How does a small helical protein hold on to a surface made mostly of loops, where oily aromatic and branched side chains lie beside an acidic group and exposed backbone? Nonpolar atoms favor burial, while polar atoms need hydrogen-bonding partners to replace the water they give up. This is the problem posed by our target, a bacteriophage T5 Orf172 DNA-binding domain-containing protein from Gammaproteobacteria.

Target sequence: MVNTAQPTSIADIAYGNVYVMTHSFFSDVIKIGCTPNDPIQHAMTLSANTIGDYTLVFSLQCKNPCNVKKQIRQYLHAKAYVNEFYQVPAEVAERLLKREALRIPMLIDV

Starting binder, a 74-residue minibinder: QSIVEEILREAREIVLNSGPFDDASAIIEAFNELIARLKKAATGKASERLIERIERIIEYVKEREKEREKKKSQ

Folding the sequences together gives this model.
Amino acid sequence: MVNTAQPTSIADIAYGNVYVMTHSFFSDVIKIGCTPNDPIQHAMTLSANTIGDYTLVFSLQCKNPCNVKKQIRQYLHAKAYVNEFYQVPAEVAERLLKREALRIPMLIDV
Amino acid sequence: QSIVEEILREAREIVLNSGPFDDASAIIEAFNELIARLKKAATGKASERLIERIERIIEYVKEREKEREKKKSQ
């Protein structure tokens, strides 16, 4: 179990979370992002700053989480919709994030 | 490919790109225009469901604006 008792923002960009979230008004897209902060708190912050609500579906603490997000964007470019949103099932995104965060090469023709 | 898919894409872009300080009246007006385009150009269940979804988004924006106005008066 990861202890989330650290009271201050983890400013270490080298460590943080990659995540998958869904949006309350558009269930056919998912958001894939990165944050140094607690992913549940991050979803609450995003929800307060946009139309609708984000729900955390999956997150993984890893090294260089924003690089992981960037690599996934390159892999999913044909499925990318708007910036950080993708028209793929959340379970597919979860699988890709796990593979990329663990530095497992993806053997997929594009 | 259809006008319904095109308008769905436009509605998603408005929602996903809108910030907390964007003009609520302008956002609602943009959504009302999308509804008008749907009613003019399309019929069927997909169009009706999209209209209902957009109407829910409009109500969300209106309610959020009411809460913001309450905070200003406190």

All structures and binding changes here are a computer model's predictions, not experimental observations. The binder initially meets the target mainly through its first and third helices, around target residues F25, F26, I51 and Y81. Each candidate is made from the running best and compared with it, beginning with the starting binder.

Problem: Do R9K, P20W and Y60L leave predicted binding better or worse than the running best?

Solution: Far worse. The candidate has no reliable pose, so only the old contacts can guide us. Binder R9 and P20 touch target Y81 and N49, respectively, while binder Y60 lies against target F25, I51 and G52 and hydrogen-bonds to the G52 backbone. Leucine cannot supply that side-chain bond, though any of the substitutions could be responsible.

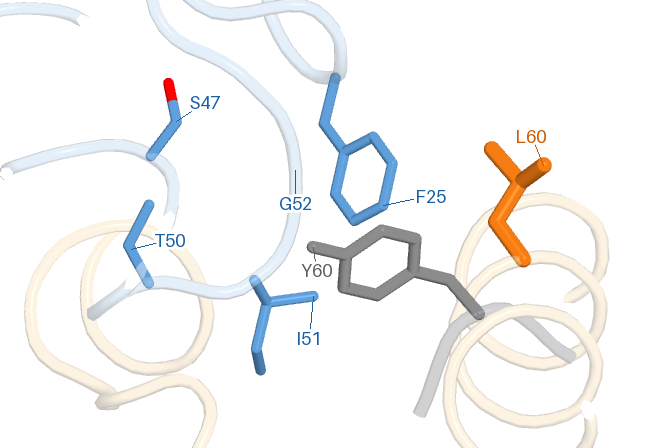
Y60L near target F25, I51 and G52, with the old side chain gray, the new one orange and target residues blue. Each close-up shows one of several predicted models, with close polar atoms joined by dashes; the text goes by what most predictions agree on, which may be fewer bonds.

Problem: How would modelled binding shift if the binder took on V15R and L16Y?

Solution: It would likely weaken sharply, and no convincing complex emerges. Binder V15 sits against target F26 and I51, and binder L16 against target H23, Y81 and F85. A long, charged arginine and a bulky tyrosine plausibly fit poorly in these largely nonpolar surroundings.

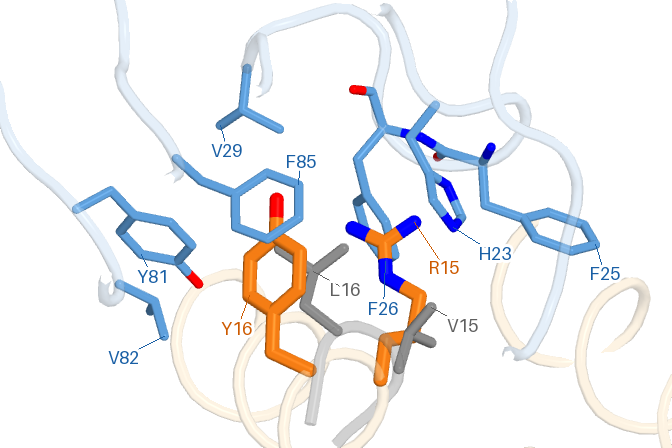
V15R and L16Y laid onto the earlier design's pose, near target H23, F26, Y81 and F85.

Problem: After R9K and L16A, does predicted binding go down?

Solution: No, it stays about level, and the running best is unchanged. Binder K9 still touches target Y81 but lacks the old backbone hydrogen bond. Binder A16 gives up target H23 and Y81, keeps F85 and makes a backbone hydrogen bond to N83. Binder A11, V15 and S18 gain contacts, while R64 loses its bond to target A48. The gains and losses may simply cancel.

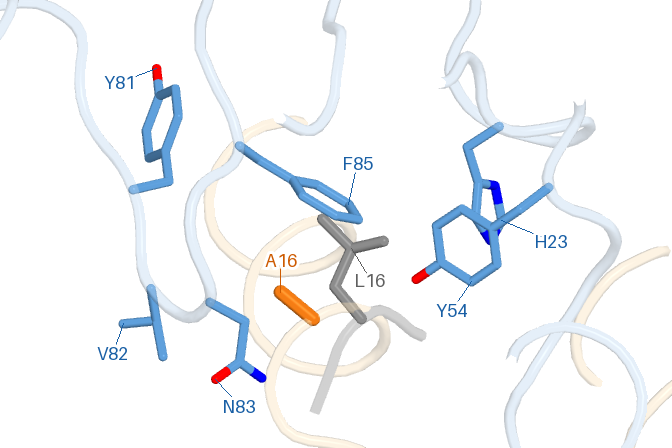
L16A with target H23, Y81, N83 and F85.

Problem: Would V15F with P20Y be expected to mature affinity?

Solution: No, predicted affinity erodes badly, and the binder cannot be placed with confidence. Phenylalanine puts a ring where valine fitted against target F26 and I51. Tyrosine replaces a loop proline that touched target N49, removing a backbone restraint. Crowding or a looser loop could each explain the result.

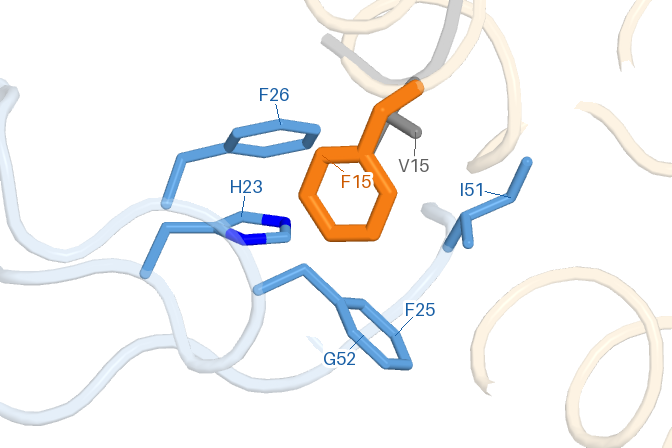
V15F laid onto the earlier design's pose, near target H23, F26 and I51.

Problem: Is binding predicted to be better or worse with R9L, A11D and V15W?

Solution: Much worse, with no trustworthy pose. Binder A11 only grazes target F26, and aspartate would bring a charge beside that ring. Leucine shortens the side chain next to target Y81. Tryptophan makes this another unfavorable candidate with a large residue at binder position 15, which suggests limited room there.

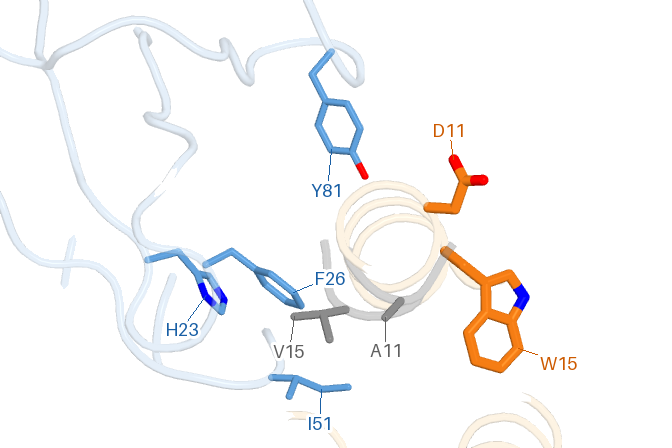
V15W and A11D laid onto the earlier design's pose, near target H23, F26 and I51.

Problem: How would R9I and I57A shift binding in the model?

Solution: It would probably weaken greatly, and the docking becomes uncertain. Binder I57 rests on the adjacent rings of target F25 and F26, which alanine is probably too short to cover. Isoleucine at position 9 may also disturb the contact with target Y81.

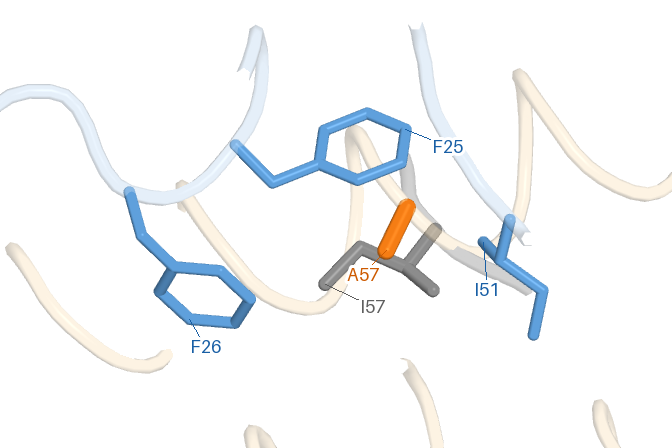
I57A with target F25, F26 and I51.

Problem: Does predicted binding fall after R12V and R53F?

Solution: Yes, it falls. Binder R12 forms a salt bridge with target D28, hydrogen-bonds to Y81 and touches F26 and V29. Valine retains only nonpolar contact with F26 and Y81. Binder F53 reaches target F25 as well as F26, but binder L8 and I57 both lose F26. The added ring apparently does not make up for these losses.

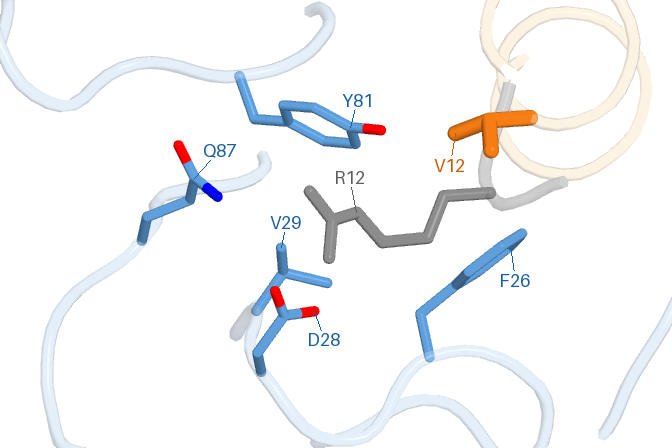
R12V with target F26, D28, V29 and Y81.

Problem: Would S18L with I57A count as affinity-maturing in the model?

Solution: No, modelled affinity drops steeply and no dependable pose remains. Binder S18 is a small loop residue against target I51, where leucine may be too bulky. Both candidates containing I57A fare badly, hinting that covering target F25 and F26 matters, though neither tests it alone.

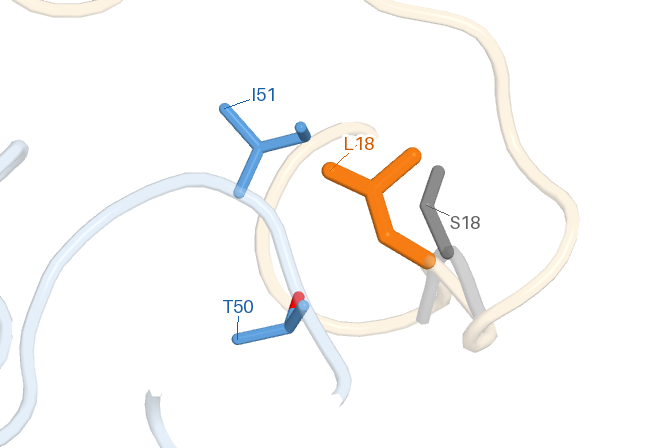
S18L with target T50 and I51.

Problem: Do R9K, R12I and L16A leave predicted binding better or worse?

Solution: Far better, and this becomes the running best. Since R9K and L16A together were neutral, R12I makes the difference in this background. Isoleucine gives up the salt bridge to target D28 and the hydrogen bond to Y81, but nestles against F26, V29 and F85. Filling this nonpolar patch seems worth more than those polar bonds. The shorter valine tried earlier reached neither V29 nor F85, although its companion substitution differed. Binder A16 now touches target N83, and binder V15 gains a backbone-to-backbone hydrogen bond with target I51.

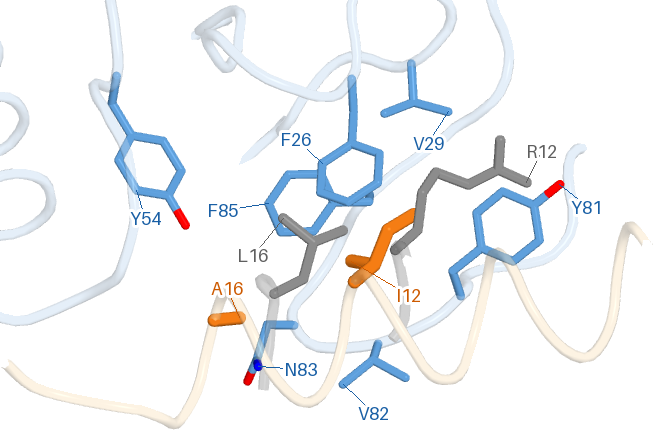
R12I and L16A with target F26, V29, N83 and F85.

Problem: What would A11Y, E13M and G19Q do to predicted binding?

Solution: It would likely weaken a great deal. Binder Y11 keeps target F26 and adds a hydrogen bond to the F25 backbone, M13 keeps target V82, and Q19 settles against target N49. However, binder L8 trades target F26 for Y81, R53 loses its packing on target F25, and S18 loses its backbone bond to target I51. The new side chains may gain their contacts by displacing more useful ones.

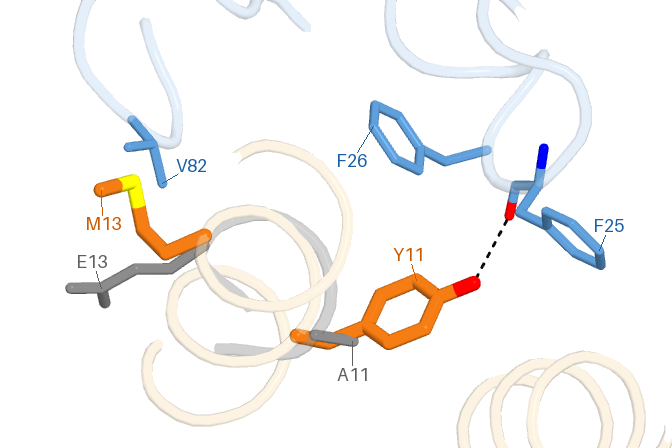
A11Y and E13M with target F25, F26 and V82.

Problem: With V15F, R53K and V61T, does computed binding go down?

Solution: Yes, by a wide margin, leaving no credible pose. Phenylalanine may again crowd position 15. By now binder R53 touches target F25 and F26, hydrogen-bonds to the F25 backbone and pairs with D28, a network lysine may not reproduce. Threonine also puts a hydroxyl where binder V61 meets the nonpolar target I51.

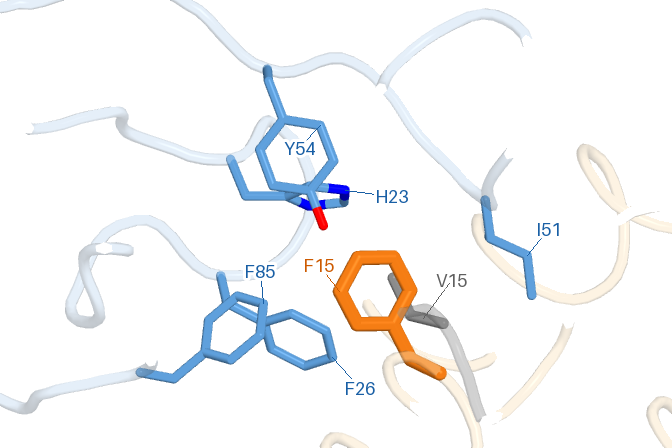
V15F with target H23, F26 and I51.

Problem: Are K9Y and A16T predicted to mature affinity?

Solution: No, predicted affinity erodes. Binder Y9 adds target V82 to its Y81 contact, and T16 touches target F85 instead of N83. Farther away, binder P20 loses target N49 and binder R56 loses target F25. The larger residues may nudge the whole binder off its seat.

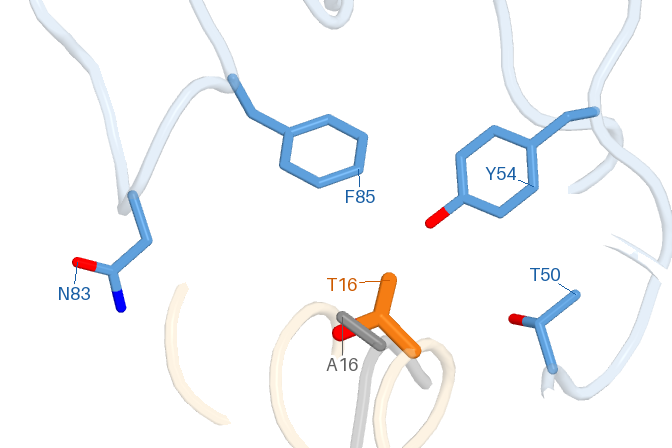
A16T with target N83 and F85.

Problem: Is modelled binding better or worse with V15A and L34N?

Solution: Better, and both substitutions join the running best. Binder A15 loses target H23 but keeps F26, I51 and the backbone bond to I51. Binder F31 now reaches target I51, and binder L8 reaches target Y81. A smaller residue may let the surfaces settle closer, consistent with the poor results for large residues here. Position 34 makes no lasting target contact before or after, but an effect through the binder's fold remains possible.

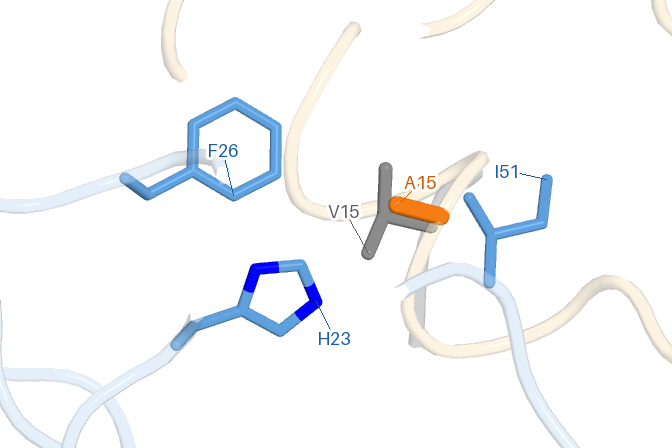
V15A with target H23, F26 and I51.

Problem: How would predicted binding respond to L8K and I51V in the binder?

Solution: It would probably not shift much, so neither is kept. Binder K8 retains target Y81 and exchanges F26 for a salt bridge with D28, while binder A15 also loses F26. The charge pair perhaps offsets the lost packing. The binder's own position 51 stays out of the interface.

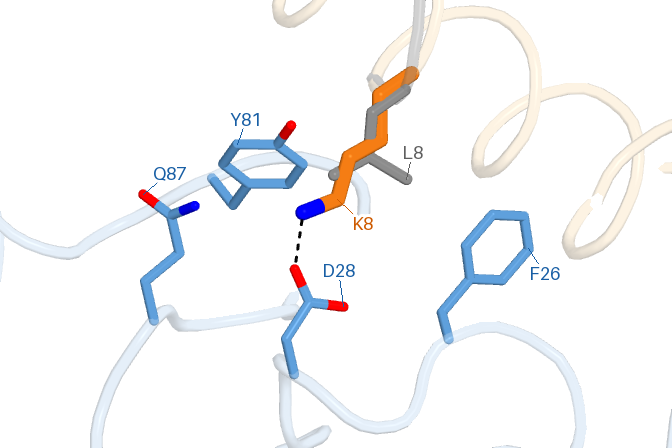
L8K with target F26, D28 and Y81.

Problem: Do S18T, A46P and I57L lower predicted binding?

Solution: Yes, it goes down. Binder S18 lies against target I51 and shares a backbone hydrogen bond with it, whereas T18 only brushes target N49, T50 and I51. Binder L57 preserves contact with target F25 and F26. Losing the loop's bond is a plausible cause, though proline at position 46, away from the target, could also strain the third helix.

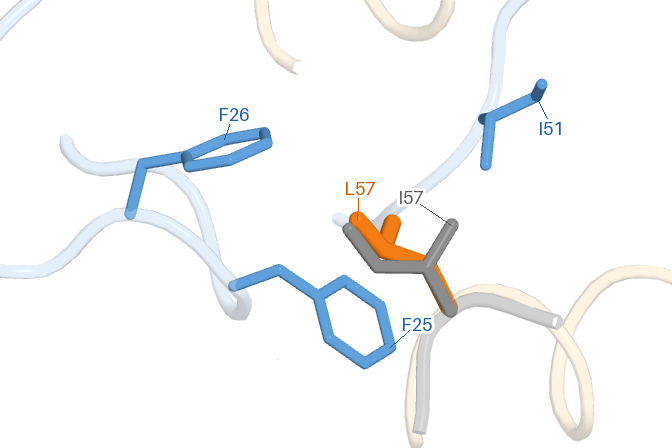
I57L with target F25, F26 and I51.

Problem: Would E5D with N32K be expected to mature affinity?

Solution: No, predicted affinity stays about flat, and the running best stands. Binder E5 scarcely reaches target Y81, while D5 lies against it and forms hydrogen bonds. Position 32 has no persistent target contact either way. The contacts do not explain why the added bonds bring no gain.

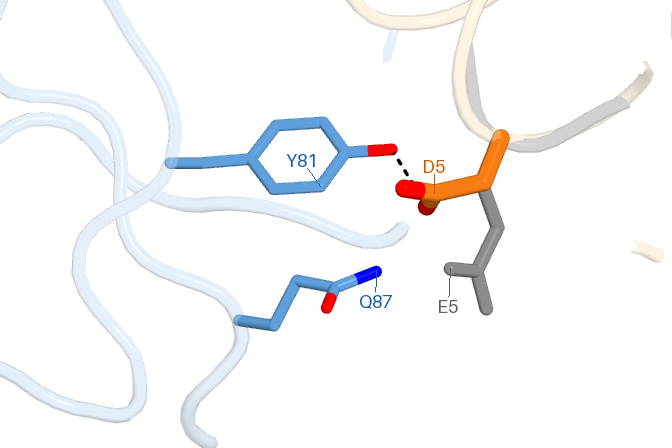
E5D with target Y81 and Q87.

Problem: Do V4I, E52S and K70A leave predicted binding better or worse?

Solution: Neither; it looks about equal, and they are not carried forward. None of these binder positions holds a steady contact with the target before or after, so little change is unsurprising.

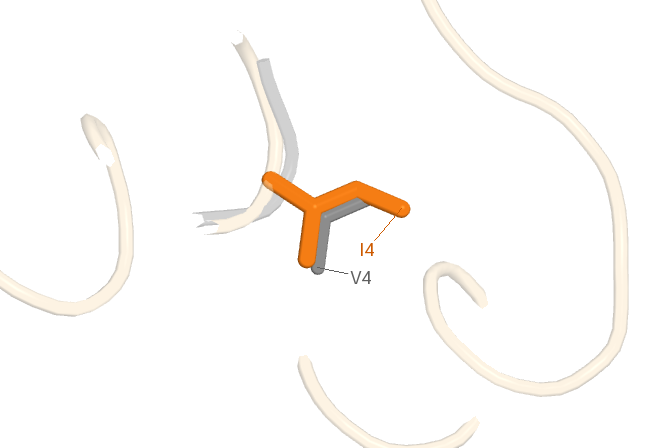
V4I, with no target residue close enough to be drawn.

The overall best design carries R9K, R12I, V15A, L16A and L34N. It is predicted to bind far better than the starting binder, with a confidently modelled interface.

Final binder: QSIVEEILKEAIEIAANSGPFDDASAIIEAFNENIARLKKAATGKASERLIERIERIIEYVKEREKEREKKKSQ

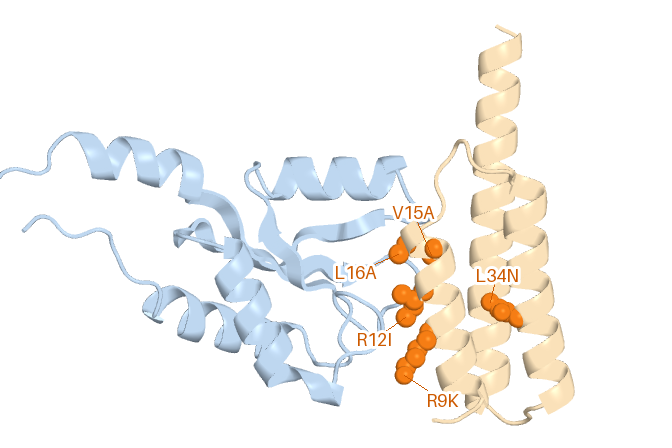
The final complex, with the target pale blue, the binder pale orange and side chains that differ from the start as orange spheres.

What does this target want from a binder? The predictions favor isoleucine at binder position 12, filling the patch formed by target F26, V29, Y81, V82 and F85. This is the best-isolated gain, seen alongside K9 and A16. They also favor small residues at binder positions 11, 15, 16 and 18, with the backbones of A15 and S18 hydrogen-bonding to target I51.

On the third helix, the favored design keeps nonpolar I57 against target F25 and F26, and V61 against target I51. Binder Y60 combines ring packing with a hydrogen bond to the target G52 backbone, R53 links to the target F25 backbone and D28, and R64 bonds to the target T50 backbone.

The predictions argue against bulk or charge at binder position 15, shrinking position 57 to alanine, and enlarging loop residues 18 to 20, although each warning comes from combined substitutions. Extra polar bonds from binder positions 5 and 8 bring no predicted gain in the candidates tried. What the model appears to reward is a close nonpolar fit that preserves the hydrogen bonds to the target's backbone.